Mutating a nanobody against a nitroreductase

The target is a nitroreductase from Bacillota: MNEAAILQKRHAIRKYSKEVIDQDTIRKLRQMIEACNKESGLHIRMYLQEPKAFQSFFTHFGRFSNVENYIALIGKPGEKLEENCGYYGEKIVCQAIALGLDTCWVAGSFQRKHIPIHDDEQLCCVIAIGYGKESGKPHKSKPIEELCVAETKMPSWFLDGMRCVQIAPTAMNKQQFQFTLHQDHCVSVKALSGKYSKIDLGIVKYHFEAGAGQAAWKWKD

The starting binder is a nanobody, numbered sequentially along its chain: QVQLQESGGGLVQAGGSLRLSCAVSGSISSIRIMGWYRQAPGKQREFVASITIFGSTSYRDSVKGRFTISRDNAKNTVYLQMNSLKPEDTAVYYCNARLRRPGPSPDKYSYWGQGTQVTVSS

Structure prediction before any mutation:
Amino acid sequence: MNEAAILQKRHAIRKYSKEVIDQDTIRKLRQMIEACNKESGLHIRMYLQEPKAFQSFFTHFGRFSNVENYIALIGKPGEKLEENCGYYGEKIVCQAIALGLDTCWVAGSFQRKHIPIHDDEQLCCVIAIGYGKESGKPHKSKPIEELCVAETKMPSWFLDGMRCVQIAPTAMNKQQFQFTLHQDHCVSVKALSGKYSKIDLGIVKYHFEAGAGQAAWKWKD
Amino acid sequence: QVQLQESGGGLVQAGGSLRLSCAVSGSISSIRIMGWYRQAPGKQREFVASITIFGSTSYRDSVKGRFTISRDNAKNTVYLQMNSLKPEDTAVYYCNARLRRPGPSPDKYSYWGQGTQVTVSS
């Protein structure tokens, strides 16, 4: 599966049909969610045919319609929680798109009270899923040179990684992160200021890996 | 607009095979998913199989291992190879296309063929 090519087809889709997702597709998503939870320690849950979280005035103000299926990004509070939610959430988005679903990251336009969590859990955000009823809009991005600092000439794998980063969903499309290509070809990235910058950090790490591959570089410690 | 033409239905004995075809024309680049559904008399239409533009396939549990969905991009055709057919597979089979954006008719995100009858005798 070519994750970068799949992610090129991702758009934030807020309007959905009421069509039910077939059981084989649901089973494949559950398997991915289970794998992500085992790897990360997160408590990611999928909700199907559950419209109450998206039936408020704020949902309408965010221009959502017919959202009845979503993935809740949940885990124990901790320093890495939001970043892990971003990383594994976008991994699940990639599979959802490959399975023919549309998605949208949702930070504030849903009703948290309708999503149960345990006393030791934190709900970071949700991802709407379903069959969309609107066209995706072209994504606008800063040029690569505004998203990174390079200490050496940029090899093709780094440029491919950054091209995939350019199409990542970030909160309000603000792109509040900075990549660094180090002399030894290690890569680092830091979150800049912003309410959702740690979630965005996880998302852009997944996108960079999808674009760059794994053979020629490492994340810097 | 997307137009779908099914063919390949017919009468076959239990244990036999059929290959359904769905020829696709029109605004093909908008298609995200091609699929097959079926409807027996007095029953609701049910999902059979689908294939995405990335080659991911999904199947109804009762046909898994017996049916294979595939596509030929050169011919813009989607196939359903149906092996080990059972009387319970008797139905009208419909081809379906799902689009990311509306086709030429802006109120449509999904298109259906006219259907082809499959009858499996004991």

All structures and binding outcomes here are computational predictions, and none has been measured.

Should I prioritize Thr57Ser with Tyr109Asn? No, predicted binding falls far below the starting design, which remains the baseline. Thr57 in CDR2 hydrogen-bonds through its backbone to target Lys28, and Tyr109 in CDR3 rests against target Lys133 and Glu134. The variant has no reliable binding geometry. Losing the aromatic ring may matter, but the two mutations cannot be separated.

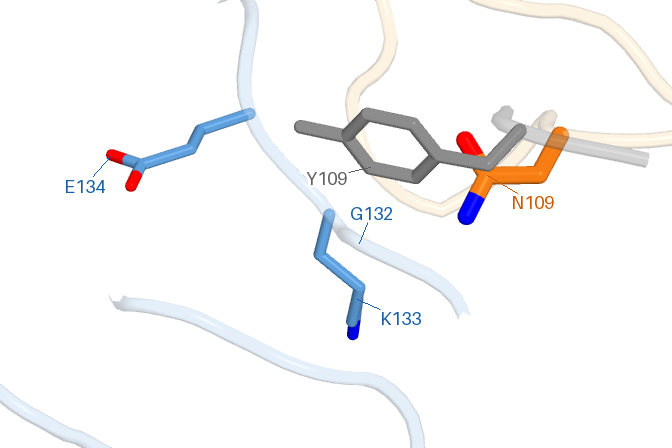
Tyr109Asn beside target Gly132, Lys133 and Glu134, with the old side chain gray, the new one orange and target residues blue. Only one of the repeated predictions is pictured each time, with dashes for its possible hydrogen bonds; the discussion ignores those that don't recur across predictions.

Should Arg100Phe be avoided? No, it boosts predicted binding and becomes the baseline. In CDR3, Arg100 hydrogen-bonds to the target's Lys9 backbone, touches His11 and forms a salt bridge with Asp102. Phenylalanine trades these for packing against Lys9, while binder Arg32 and Tyr109 each gain a contact. The ring probably suits the hydrocarbon stretch of the lysine, and is cheaper to take out of water than a charge.

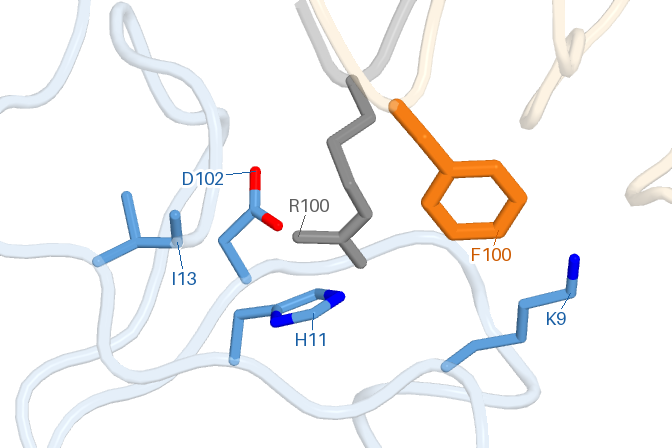
Arg100Phe with target Lys9, His11, Ile13 and Asp102.

Would you expect Ile33Arg with Thr57Ile to destabilise the complex? No, it is likely stabilised, and both mutations carry forward. In CDR1, Ile33 lies against target Gly100 and Tyr131. Arginine keeps the Tyr131 contact and reaches a salt bridge with target Glu19, and binder Arg98 gains a hydrogen bond to the target's Gly132 backbone. Ile57 retains the backbone bond to target Lys28. The new charge pair may help, though neither mutation is tested alone.

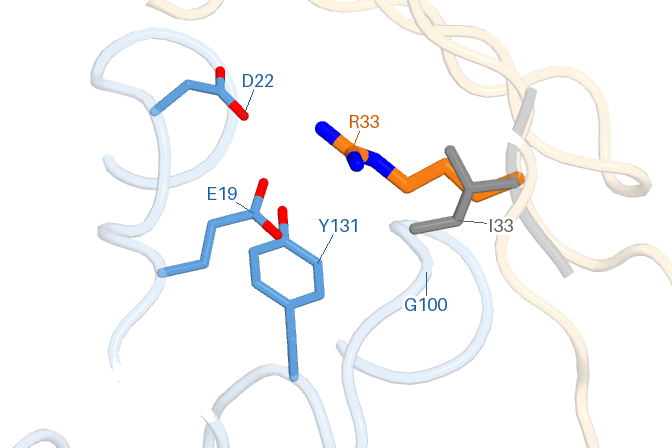
Ile33Arg with target Glu19, Asp22, Gly100 and Tyr131.

Does Arg33Val with Ser58Gly sacrifice binding strength? Yes, predicted strength drops sharply, and the baseline stays. The model cannot place this variant with any certainty. Valine cannot reproduce Arg33's salt bridge to target Glu19, and glycine removes the CDR2 hydroxyl at a position that touches target Asp24 and hydrogen-bonds to Thr25. Either loss, or a floppier backbone, could contribute.

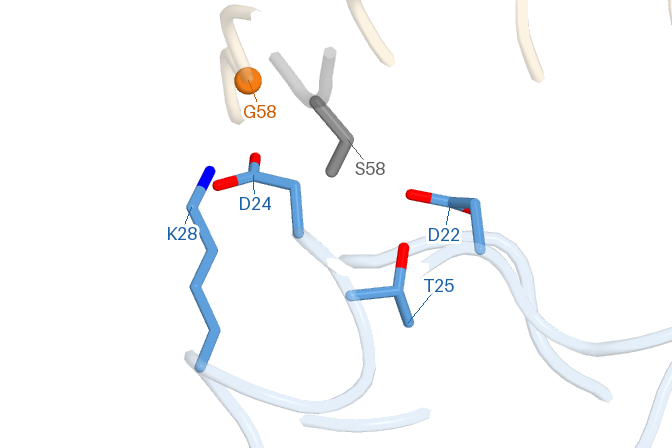
Ser58Gly with target Asp22, Asp24, Thr25 and Lys28.

Does the Arg32Val variant bind less or more avidly than the baseline? About equally, by prediction, so the baseline is kept. Arg32 in CDR1 contacts target Gly100 and pairs with Asp102, whereas valine only grazes target Lys9. Binder Arg33 and Arg98 also lose their salt bridges to target Glu19. New packing, of binder Phe54 on target Ala5 and binder Phe100 on target His11, may compensate.

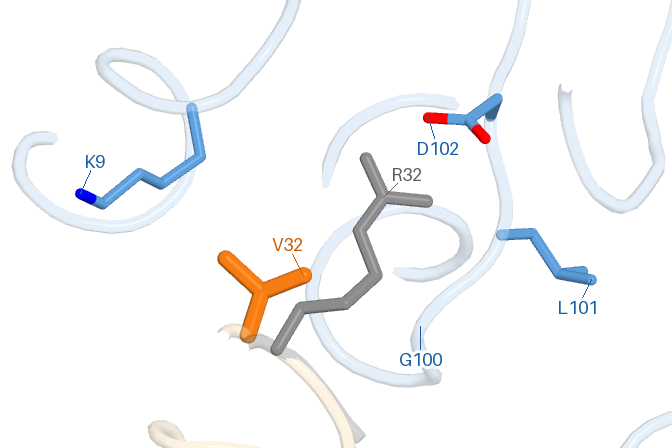
Arg32Val with target Lys9, Gly100, Leu101 and Asp102.

Which binds more tightly, the baseline or a variant with Thr52Ile, Arg98Thr, Phe100Trp and Tyr109Asn? The baseline, by a wide predicted margin, so it stands. No dependable complex emerges. Isoleucine lacks the hydroxyl with which CDR2's Thr52 bonds to the target's Ala98 backbone, and threonine lacks the charge with which CDR3's Arg98 pairs with target Glu19. The rings facing target Lys9 and Lys133 change too, so no single mutation can be blamed.

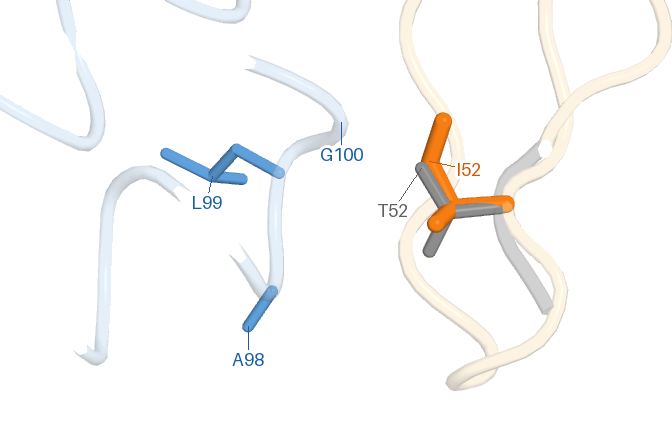
Thr52Ile with target Ala98, Leu99 and Gly100.

Should I prioritize Ile57Asp with Tyr109Trp? No, predicted binding falls, and neither is kept. Asp57 preserves the backbone bond to target Lys28. Trp109 still lies against target Lys133 and Glu134 but loses tyrosine's hydrogen bond to the Lys133 backbone. That loss may count, as may placing an acid near target Asp24.

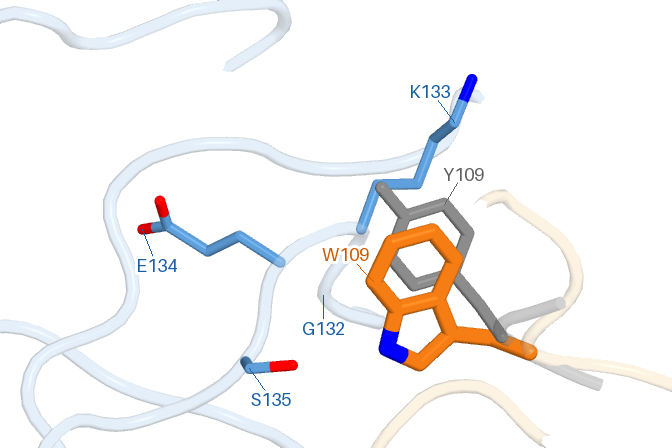
Tyr109Trp with target Gly132, Lys133, Glu134 and Ser135.

Should Arg32Ser with Phe54Tyr be avoided? Yes, predicted binding drops, leaving the baseline in place. Ser32 makes no lasting contact, and both binder salt bridges to target Glu19 disappear. In CDR2, Phe54 nestles among target Ile6, Lys9, Ile97 and Ala98, while tyrosine keeps only Ile6 and Ala98. Since Arg32Val loses the same salt bridges without a net penalty, a hydroxyl in this largely nonpolar patch is a plausible, unproven cause.

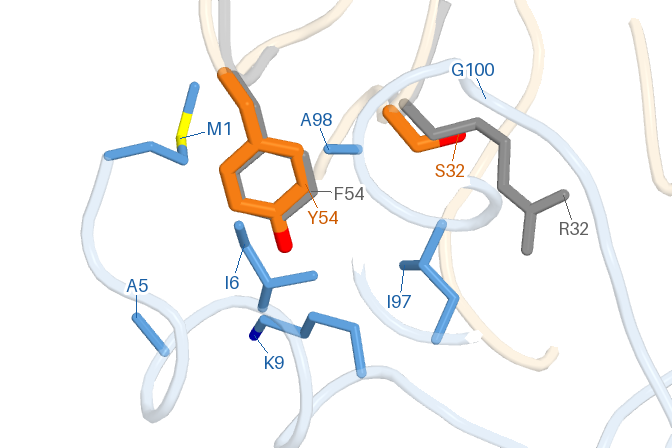
Phe54Tyr and Arg32Ser with target Ala5, Ile6, Lys9, Ile97, Ala98 and Gly100.

Would you expect Thr52Asp, Ile57Trp, Arg98Trp and Phe100Asp together to destabilise the complex? Yes, it is likely destabilised severely, and the baseline holds. The variant finds no convincing orientation. Asp52 would be a poor partner for the backbone oxygen of target Ala98, Trp98 cannot form a salt bridge with target Glu19, and Asp100 gives up the ring against target Lys9. Trp57 adds bulk beside target Lys28. Their individual effects are unknown.

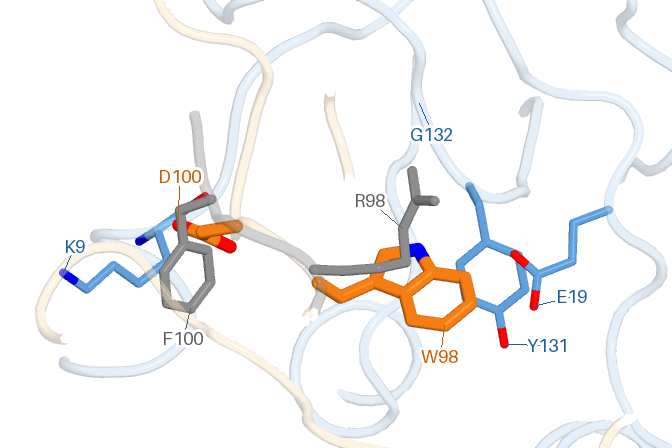
Arg98Trp and Phe100Asp, laid onto the baseline's pose, with target Lys9, Glu19, Tyr131 and Gly132.

Does Ser56Ile with Arg98Lys sacrifice binding strength? No, predicted strength improves, and this becomes the baseline. In CDR2, Ser56 bonds to the target's Ala98 backbone and touches Leu99. Isoleucine drops the bond but packs against target Met1, Lys28, Ala98 and Leu99. Lys98 keeps the target's Glu19 and Tyr131 as partners while losing the bond to Gly132, and binder Arg33 lets go of Glu19. Broader nonpolar burial probably outweighs these losses, though it is not tested separately.

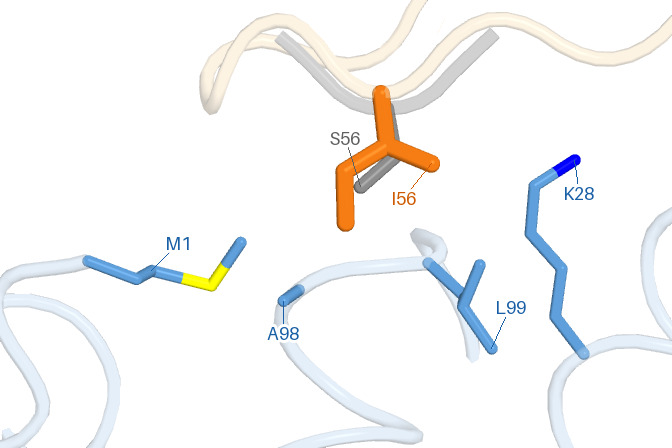
Ser56Ile with target Met1, Lys28, Ala98 and Leu99.

Does a variant with Arg32Asp and Lys98Trp bind less or more avidly than the baseline? Far less avidly, the prediction says, so it is set aside. Its placement on the target is unresolved. The mutations remove the positive charges paired with target Asp102 and Glu19, and put an acid near Asp102. Repulsion and lost attraction are reasonable suspects.

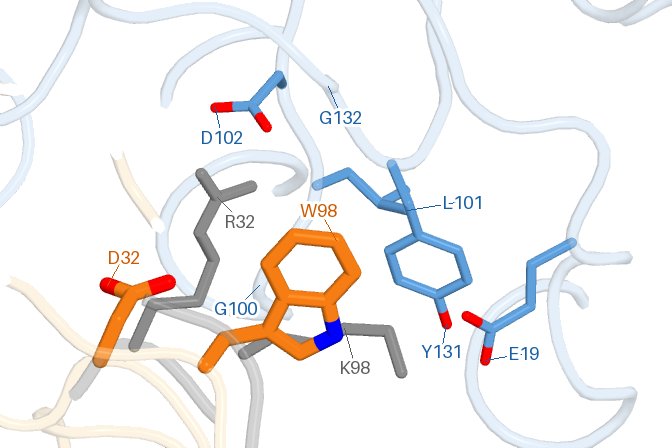
Lys98Trp and Arg32Asp with target Glu19, Gly100, Asp102 and Tyr131.

Which binds more tightly, the baseline or a variant with Arg33Leu, Thr52Ser, Pro102Gly and Gly103Val? The variant is predicted to, and becomes the baseline. Arg33, by now paired with target Asp22 and bonded to Tyr131, yields to a leucine that only brushes target Leu99, Gly100 and Tyr131. Ser52 keeps the bond to the target's Ala98 backbone but loses contact with Leu99.

In CDR3, Gly102 gives up proline's packing on target Ser135, and Val103 meets target Pro138, where glycine had no stable partner. Binder Arg101 now touches target Ile13 and bonds backbone to backbone with Gly136, while binder Ser105 bonds to target Ser135. Moving the flexible glycine may let the loop settle closer, but the four mutations share the credit.

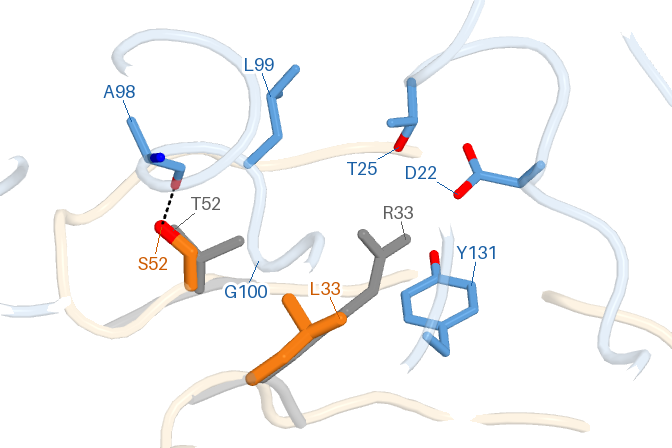
Arg33Leu and Thr52Ser with target Asp22, Thr25, Ala98, Leu99, Gly100 and Tyr131.

Should I prioritize Arg32Phe, Ser52Val, Phe54Tyr and Pro104Asp together? No, predicted binding falls steeply, and the baseline is unchanged. There is no trustworthy complex to inspect. Phe32 removes the charge facing target Asp102, Val52 removes the hydroxyl bonded to target Ala98, and Tyr54 again adds polarity near target Ile6. Pro104 has no persistent target contact but may shape CDR3. Any of these could contribute.

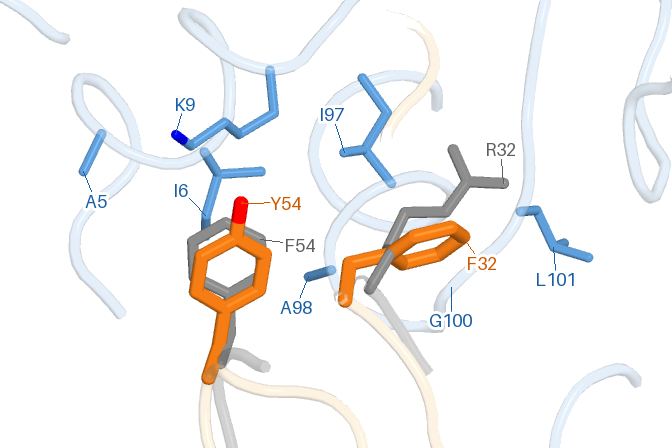
Phe54Tyr and Arg32Phe with target Ala5, Ile6, Lys9, Ala98 and Gly100.

Should Arg32Asn with Leu33Arg be avoided? Yes, predicted binding drops, and the baseline stays. Asn32 keeps the hydrogen bond and packing with target Gly100 but loses the salt bridge to Asp102. Arg33 goes well beyond leucine's light touch, pairing with target Asp22 and bonding to Thr25, Tyr131 and the Leu99 backbone. The contacts do not readily explain the decline.

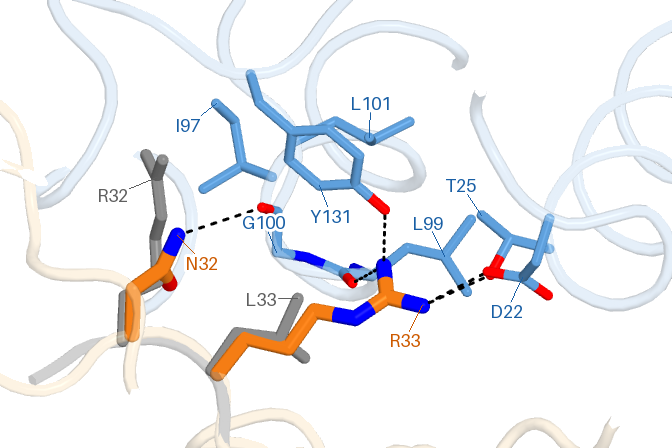
Leu33Arg and Arg32Asn with target Asp22, Thr25, Leu99, Gly100 and Tyr131.

The best design overall has a confidently modelled interface and is predicted to bind far better than the start. It carries Ile33Leu, Thr52Ser, Ser56Ile, Thr57Ile, Arg98Lys, Arg100Phe, Pro102Gly and Gly103Val.

Its sequence is: QVQLQESGGGLVQAGGSLRLSCAVSGSISSIRLMGWYRQAPGKQREFVASISIFGIISYRDSVKGRFTISRDNAKNTVYLQMNSLKPEDTAVYYCNAKLFRGVPSPDKYSYWGQGTQVTVSS

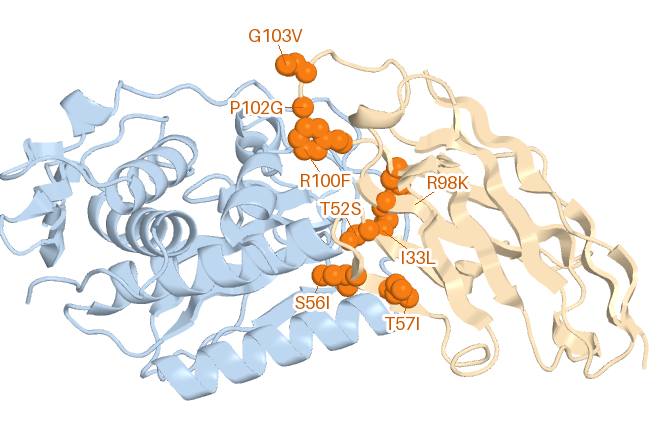
The whole final complex, with the target pale blue, the binder pale orange and side chains that differ from the start as orange spheres.

What does this target want from a binder? The predictions favor nonpolar side chains at its helical patch: binder Phe54 against target Ala5, Ile6, Lys9 and Ala98, binder Ile56 against target Met1, Lys28, Ala98 and Leu99, and binder Phe100 against target Lys9. They favor small hydroxyl residues at binder positions 52 and 58, bonding to target Ala98 and Thr25, and a positive charge at binder position 98 for target Glu19. In CDR3, the favored arrangement has Arg101, Val103, Ser105 and Tyr109 along the target loop from Gly132 to Pro138.

Binder positions 32 and 33 are more forgiving: Arg32 pairs with target Asp102, yet valine does about as well, and position 33 need not be charged. Framework residues Tyr37, Phe47, Asp61 and Lys64 meet target Glu19, Asp22, Arg27 and Asp24 respectively, but are never varied.

The predictions disfavor variants that lose the hydroxyl at binder position 52 or 58, the charge at 98 or the tyrosine at 109, and those with tyrosine at 54 or new acids at the interface. All these warnings come from combined mutations, so each is provisional.